Q: The target is Type IV pilus biogenesis, from Salipiger marinus.

Target sequence: MAQTGTPPQIAATATTQAPLPRSRPLLLGVFGRDQHRAALVLKKNGRTEAVGIGDMVDGAQVVAIDQNRIALARRGAAQWITLPN

Starting nanobody: QVQLVESGGGVVQPGRSLRLSCAASGSVSGIFEMGWYRQAPGKQRELVASIYLQIGITNYADSVKGRFTISRDNSKNTMYLQMNSLKPEDTAVYYCYANAVTLTPSGGWVLEKYWGQGTQVTVSS

Predicted complex (target, then binder):
């Protein structure tokens, strides 16, 4: 690979080096479409898990999954968690 | 399912640079993390760098911080590792990996890990 040919798009990529947010559960990604979606979450115990509507995560139930956020219900209240970007 | 093809390895002198590429193909829509491990002779495989694809957050081993940069080209499902200021202790086989979320036939979701074949990097005077 020639040094003079450094790819400009690679050197200027949108990849940001930043530490992961410390809040948990942390939404890492959303997969699937419509009513058949999974959310990838980093839990308080440090493990990563794919969850769907009805699953429990860190003491809350997943009640909705949109393309960039999930809704978690605990003790009768709902909280939206959005992708950190 | 997911196939990973690595390229860019070689033999270089200390202080020089190399750029590794990893092209992903197949069922790539579920991939959430890609990265590089390396294994030197007689040593355990160690994580070098990783990137979470949907959020763009990167992680690096302490031994490579400031010298190596992981990046990707979303349009080509290709991940890169730019390795600058190479040292003899960077000599190893470098493996691309991908972690993916996969829908099972029963309608559940599972995590699967895929590996490339490995590419040799040798840093020697």
């Amino acid at each position: 690979m020639a040094q003079t040919g450094t790819p400009p798009q690679i050197a200027a990529t949108a990849t940001t080096q930043a530490p992961l947010p410390r809040s948990r559960p942390l939404l890492l990604g959303v997969f699937g479409r419509d009513q058949h979606r999974a959310a990838l979450v980093l839990k308080k115990n440090g493990r990563t898990e794919a969850v769907g509507i009805g699953d429990m995560v860190d003491g809350a139930q997943v009640v909705a999954i949109d393309q960039n956020r999930i809704a978690l219900a605990r003790r009768g209240a709902a909280q939206w968690i959005t992708l950190p970007n | 399912q997911v196939q990973l093809v690595e390229s860019g390895g070689g033999v270089v002198q200390p202080g020089r640079s190399l750029r590794l590429s990893c092209a992903a193909s197949g069922s790539v829509s579920g991939i959430f993390e890609m990265g590089w491990y390396r294994q030197a002779p007689g040593k355990q495989r160690e994580l070098v760098a990783s990137i979470y694809l949907q959020i763009g957050i990167t992680n690096y081993a302490d031994s490579v911080k400031g010298r190596f940069t992981i990046s990707r080209d979303n349009s080509k499902n290709t991940m890169y590792l730019q390795m600058n200021s190479l040292k003899p202790e960077d000599t190893a086989v470098y493996y691309c990996y991908a972690n993916a979320v996969t829908l099972t036939p029963s309608g559940g979701w599972v995590l699967e890990k895929y590996w490339g074949q490995g590419t040799q990097v040798t840093v020697s005077s």

A: All structures and binding effects described here are predicted by computation, not measured.

Q: The first candidate has F to W at position 32 and G to S at 107, numbering sequentially along each chain. In CDR1, F32 rests against target F31 and L40; in CDR3, G107 grazes target H36. What happens?

A: The score is about level, so the starting design remains the parent, the best so far. The pose shifts, W32 adds target T48 to the old contacts, and S107 has no steady partner. The larger ring seems tolerated.

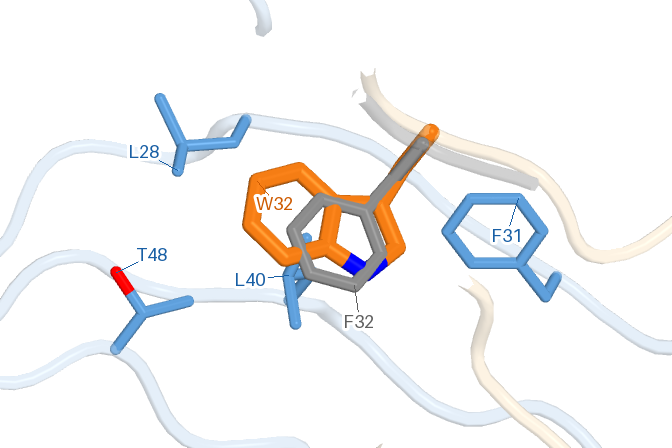
F to W at 32 near target F31, L40 and T48, with the old side chain gray, the new orange and the target blue. Only one of the repeated predictions is pictured each time, with dashes for its possible hydrogen bonds; the description keeps to bonds found in a majority of the models.

Q: What about F to Q at 32 with Q to L at 54? Q54, in CDR2, touches target G29 and F31 and hydrogen-bonds to the V30 backbone.

A: That is a predicted loss, with no reliable pose. Glutamine lacks the ring and leucine cannot form the side-chain hydrogen bond, so either could be responsible.

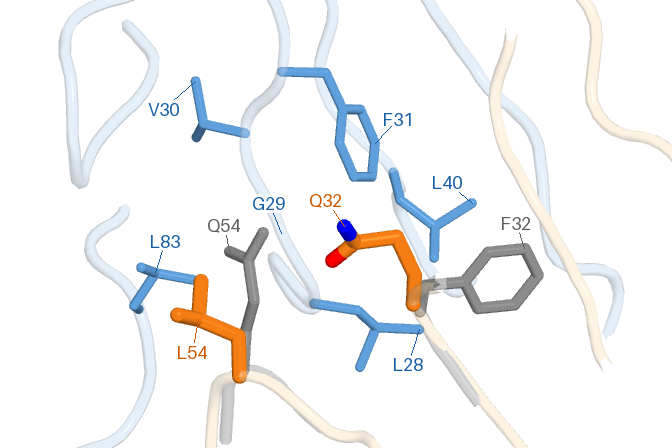
Q to L at 54 and F to Q at 32, with target G29, V30, F31 and L40.

Q: Next are Y to F at 52 and L to H at 111. Y52 lies against target L20 and L28, and L111, in CDR3, against target L40 and T48.

A: This candidate is inferior by the score and cannot be placed confidently. The missing hydroxyl and the new polar ring cannot be judged separately.

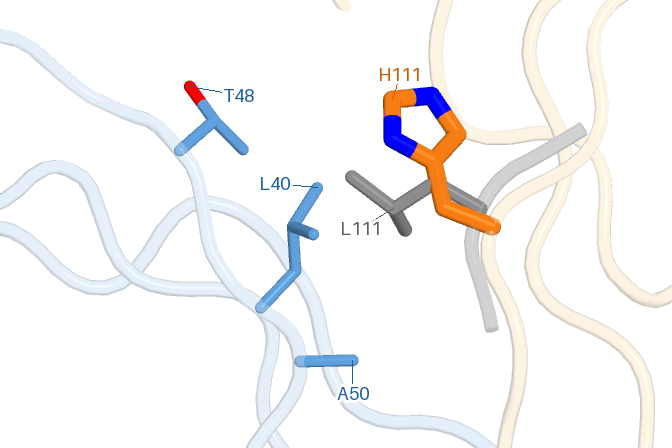
L to H at 111, laid onto the parent's pose beside target L40, T48 and A50.

Q: And L to Q at 111 alone, replacing the leucine that meets target L40 and T48?

A: A loss is predicted, and the pose is uncertain. In this parent, glutamine apparently fails to make up for the leucine's nonpolar contact.

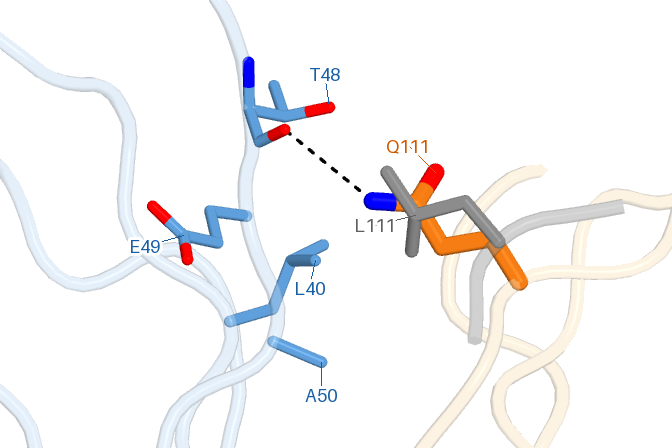
L to Q at 111, with target L40, T48, E49 and A50.

Q: How does L to S at 111 fare at that same spot?

A: It too is inferior by the score, without a dependable pose. Serine may be too short to reach the surface leucine covers.

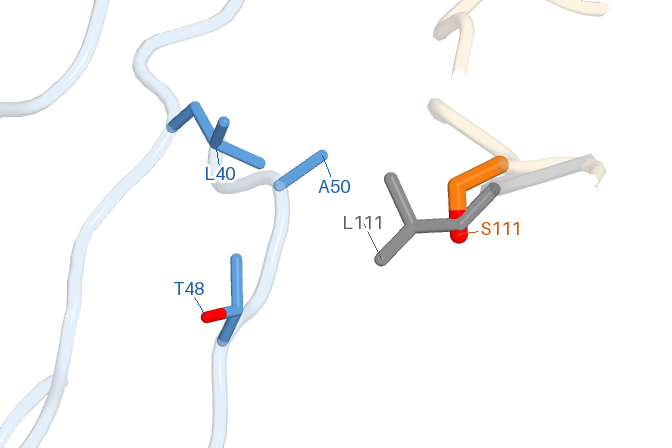
L to S at 111, overlaid on the parent's pose near target L40, T48 and A50.

Q: G30, in CDR1, only brushes target F31. What does G to V at 30 do?

A: It brings a predicted loss and no trustworthy pose. So light a contact explains little, though branched valine may restrict a loop shape that glycine allows.

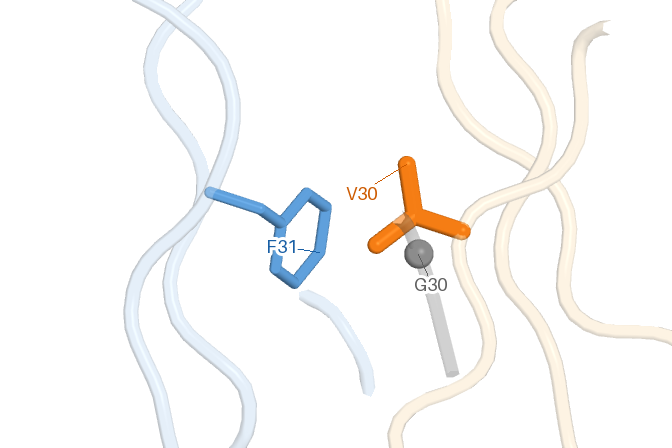
G to V at 30, beside target F31.

Q: What of V to A at 101, where the CDR3 valine sits against target F31 and A50?

A: The candidate is inferior by the score, its placement unclear. Trimming valine probably leaves a gap in the nonpolar packing. The starting design is still the parent.

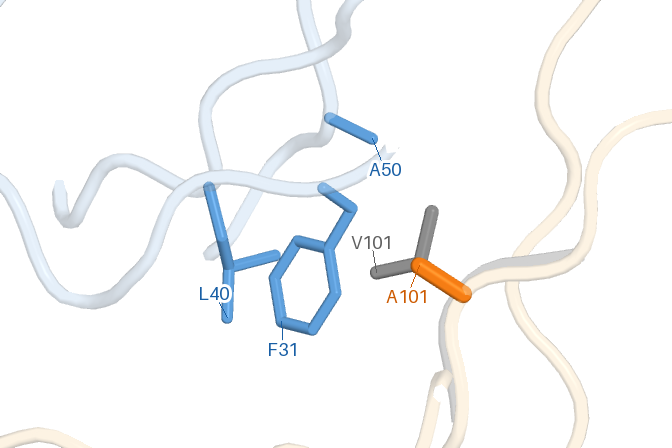
V to A at 101, set on the parent's pose with target F31, L40 and A50.

Q: Now take G to N at 56 and I to Y at 57, in CDR2. G56 skims target T15, and I57 leans on target L20.

A: The pair gives a predicted gain and becomes the parent. N56 lightly touches target Q17, while Y57 keeps the L20 contact. A broad ring may cover that leucine better, but neither substitution is isolated.

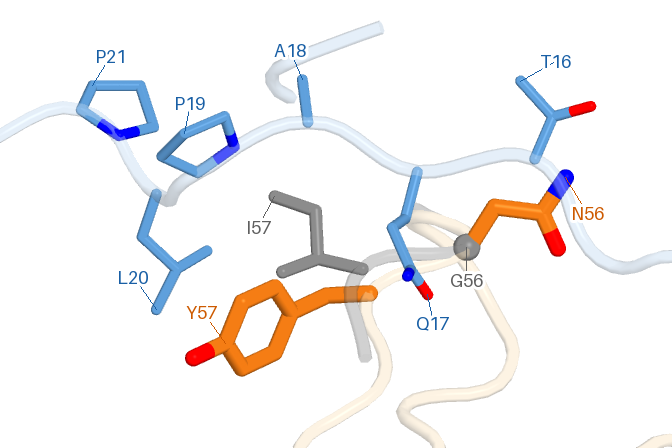
I to Y at 57 and G to N at 56, along target T16 through P21.

Q: S29, in CDR1, hardly reaches target F31. What follows from S to V at 29?

A: The score is essentially unchanged, and the parent stays. The pose moves, but V29 remains just as peripheral, which may be why it matters little.

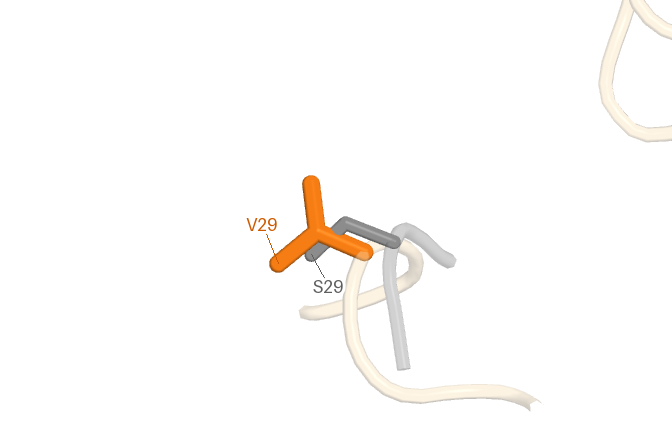
S to V at 29, with no target residue close enough to draw.

Q: Suppose S to D at 29, at that fringe, joins Y to D at 57, replacing the ring on target L20.

A: The predicted loss is large, and no convincing pose emerges. Burying a charge against leucine would be costly, although D29 may contribute too.

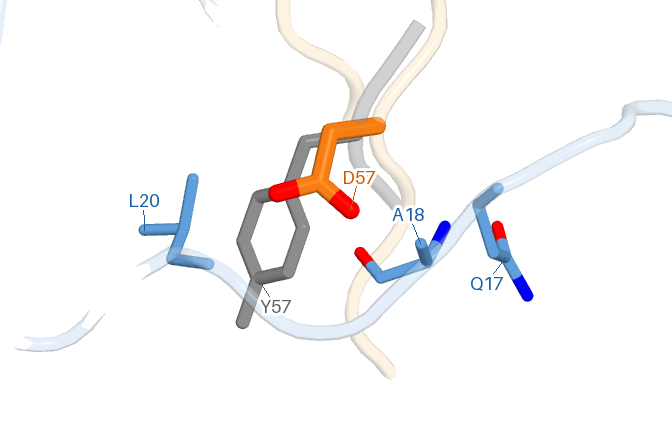
Y to D at 57, laid onto the parent's pose near target Q17, A18 and L20.

Q: L103, in CDR3, contacts target H36. How about L to N at 103?

A: It comes out roughly even and is not kept. The pose shifts and N103 finds no lasting contact, suggesting that this parent depends little on the leucine.

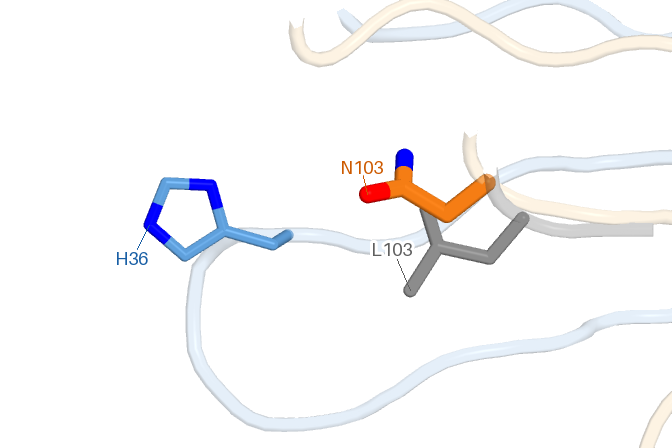
L to N at 103, with target H36.

Q: What about I to T at 55, where isoleucine lies against target L28 and P84?

A: This candidate is far superior by the score and is the new parent. T55 keeps both partners while the pose shifts. Binder F32 gains contact with target T48, binder Y52 with target L20, and binder N56 with target Q17. The smaller branched side chain may let the whole nanobody seat more closely.

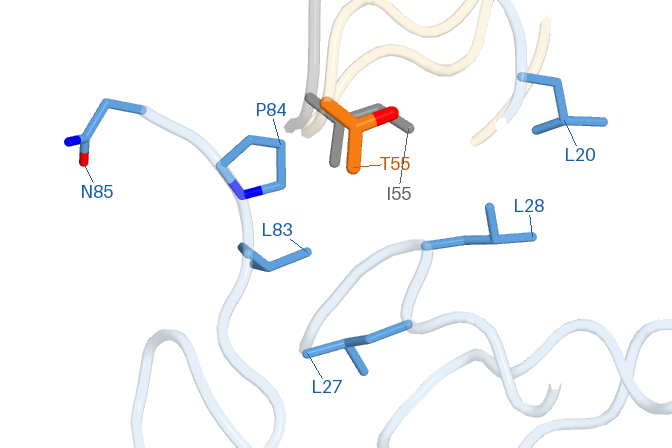
I to T at 55, with target L20, L28 and P84.

Q: Consider T to F at 55, beside target L28 and P84, with T to W at 58. T58 touches target Q17 and makes backbone-to-backbone hydrogen bonds with A18 and L20.

A: A large loss is predicted. In a shifted pose, F55 adds target L20 and binder Y57 reaches target Q17, but W58 has only a backbone hydrogen bond to Q17. Binder N56 loses target Q17 and A18, and binder F32 loses target T48. The added bulk probably disrupts the backbone pairing.

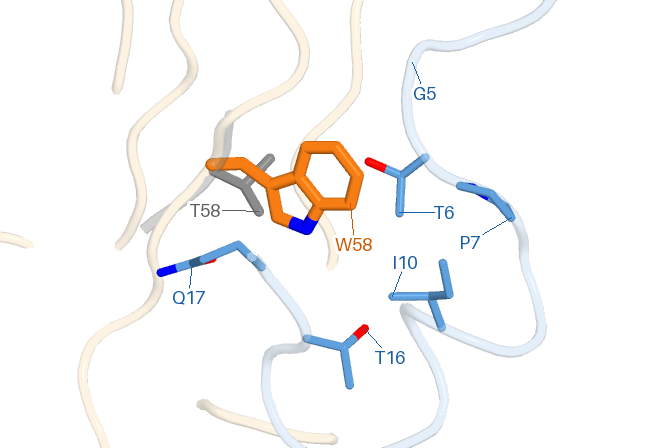
T to W at 58, with the old binder laid onto the new pose near target I10, T16 and Q17.

Q: And T to Y at 55, again by target L28 and P84, with G to Y at 107? The G107 backbone now hydrogen-bonds to target H36.

A: That is far inferior by the score, with no secure pose. Crowding at 55 would fit the other variants there, but replacing the flexible glycine could also hurt.

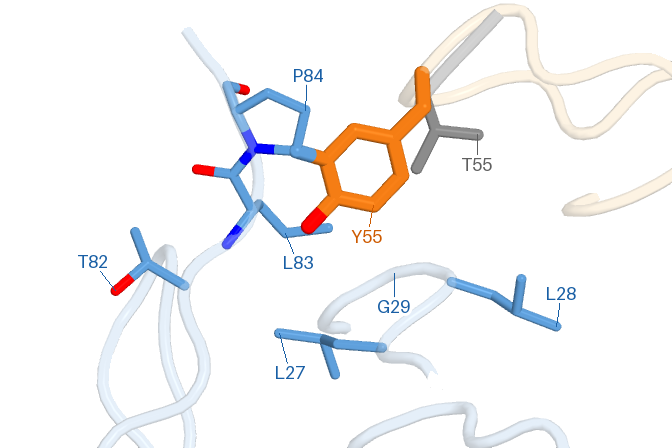
T to Y at 55, with target L27, L28, L83 and P84.

Q: Next come Y to F at 57 and L to S at 103. Y57 now spans target L20, P21, L26 and P84, while L103 meets target H36.

A: The result is a large predicted loss. F57 keeps those partners, but S103 has no stable contact. Binder N56 picks up target A14, while binder Q54 and W109 lose target F31. The cause is unclear, since the ring's contacts survive and losing L103 mattered little in an earlier parent.

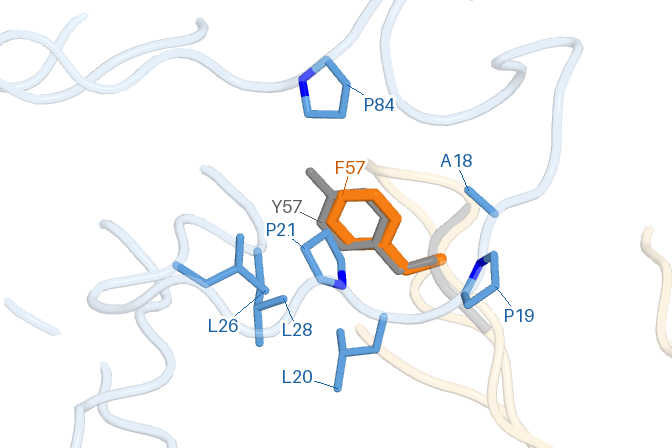
Y to F at 57, among target L20, P21, L26 and P84.

Q: What does Y to N at 57 do alone, on that same patch?

A: By the score it is far inferior, and the pose is unresolved, so the parent stands. A short polar side chain probably cannot cover these leucines and prolines.

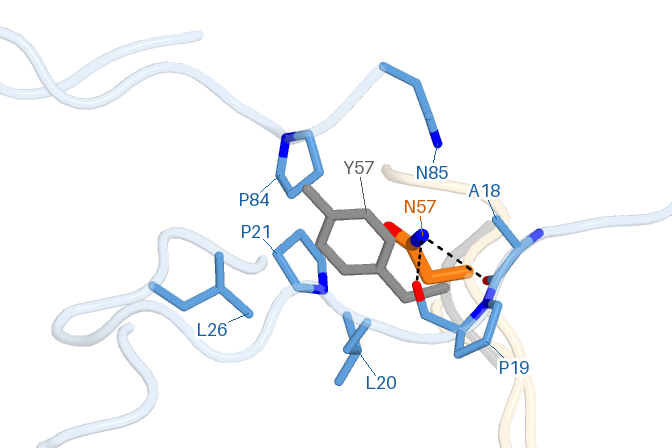
Y to N at 57, near target L20, P21, L26 and P84.

Q: Take F to Y at 32 with L to Q at 111. F32 touches target F31, L40 and T48; L111 touches target L40, T48 and A50.

A: This is a predicted gain, and both substitutions are kept. Y32 retains the ring's contacts. Q111 hydrogen-bonds to the backbone of target T48 and A50 and lies against E49 and A50. Binder Y57 gains target L28, while binder Q54 loses target F31 and binder W109 loses target H36.

Glutamine at 111 gave a loss in the starting design, so its value seems to depend on context. The revised CDR2 or Y32 may position its amide against the target strand, but neither new substitution can take sole credit.

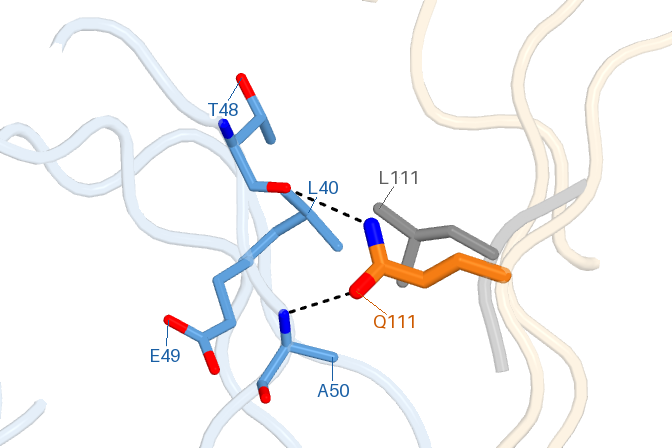
L to Q at 111, with target L40, T48, E49 and A50.

Q: Which design is best overall?

A: That last candidate, carrying Y32, T55, N56, Y57 and Q111. It is far superior to the start by the score, with a confidently predicted interface.

Final sequence: QVQLVESGGGVVQPGRSLRLSCAASGSVSGIYEMGWYRQAPGKQRELVASIYLQTNYTNYADSVKGRFTISRDNSKNTMYLQMNSLKPEDTAVYYCYANAVTLTPSGGWVQEKYWGQGTQVTVSS

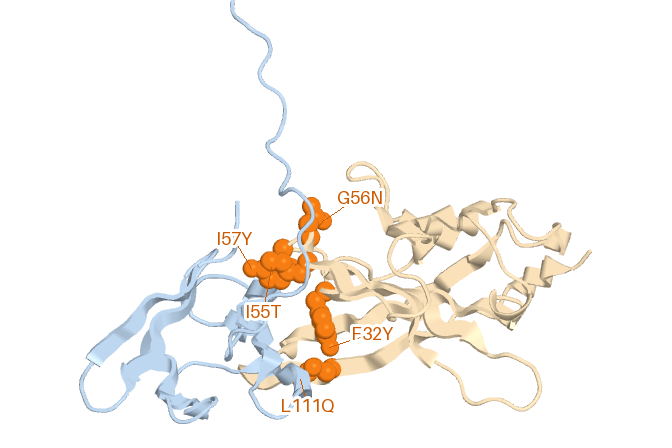
The final complex, with the target pale blue, the binder pale orange and the substituted side chains as orange spheres.

Q: What does this target want from a binder?

A: The predictions favor nonpolar cover bordered by hydrogen bonds to the target backbone. In CDR2, that means tyrosine at 57 over target L20, P21, L26, L28 and P84, with a small threonine at 55. Binder N56 and T58 pair with the target backbone around A18, Y52 covers target L20 and L28, and Q54 bonds to target V30.

Target F31 and L40 suit an aromatic ring at binder position 32 and valine at 101. Binder W109 lies along target A38 and A50 through G52, and Q111 can bond to the neighboring backbone in the final setting.

The predictions disfavor short polar residues at 57, alanine at 101 and valine at 30. Large rings at 55, 58 and 107 also look risky, though they appear only in paired substitutions.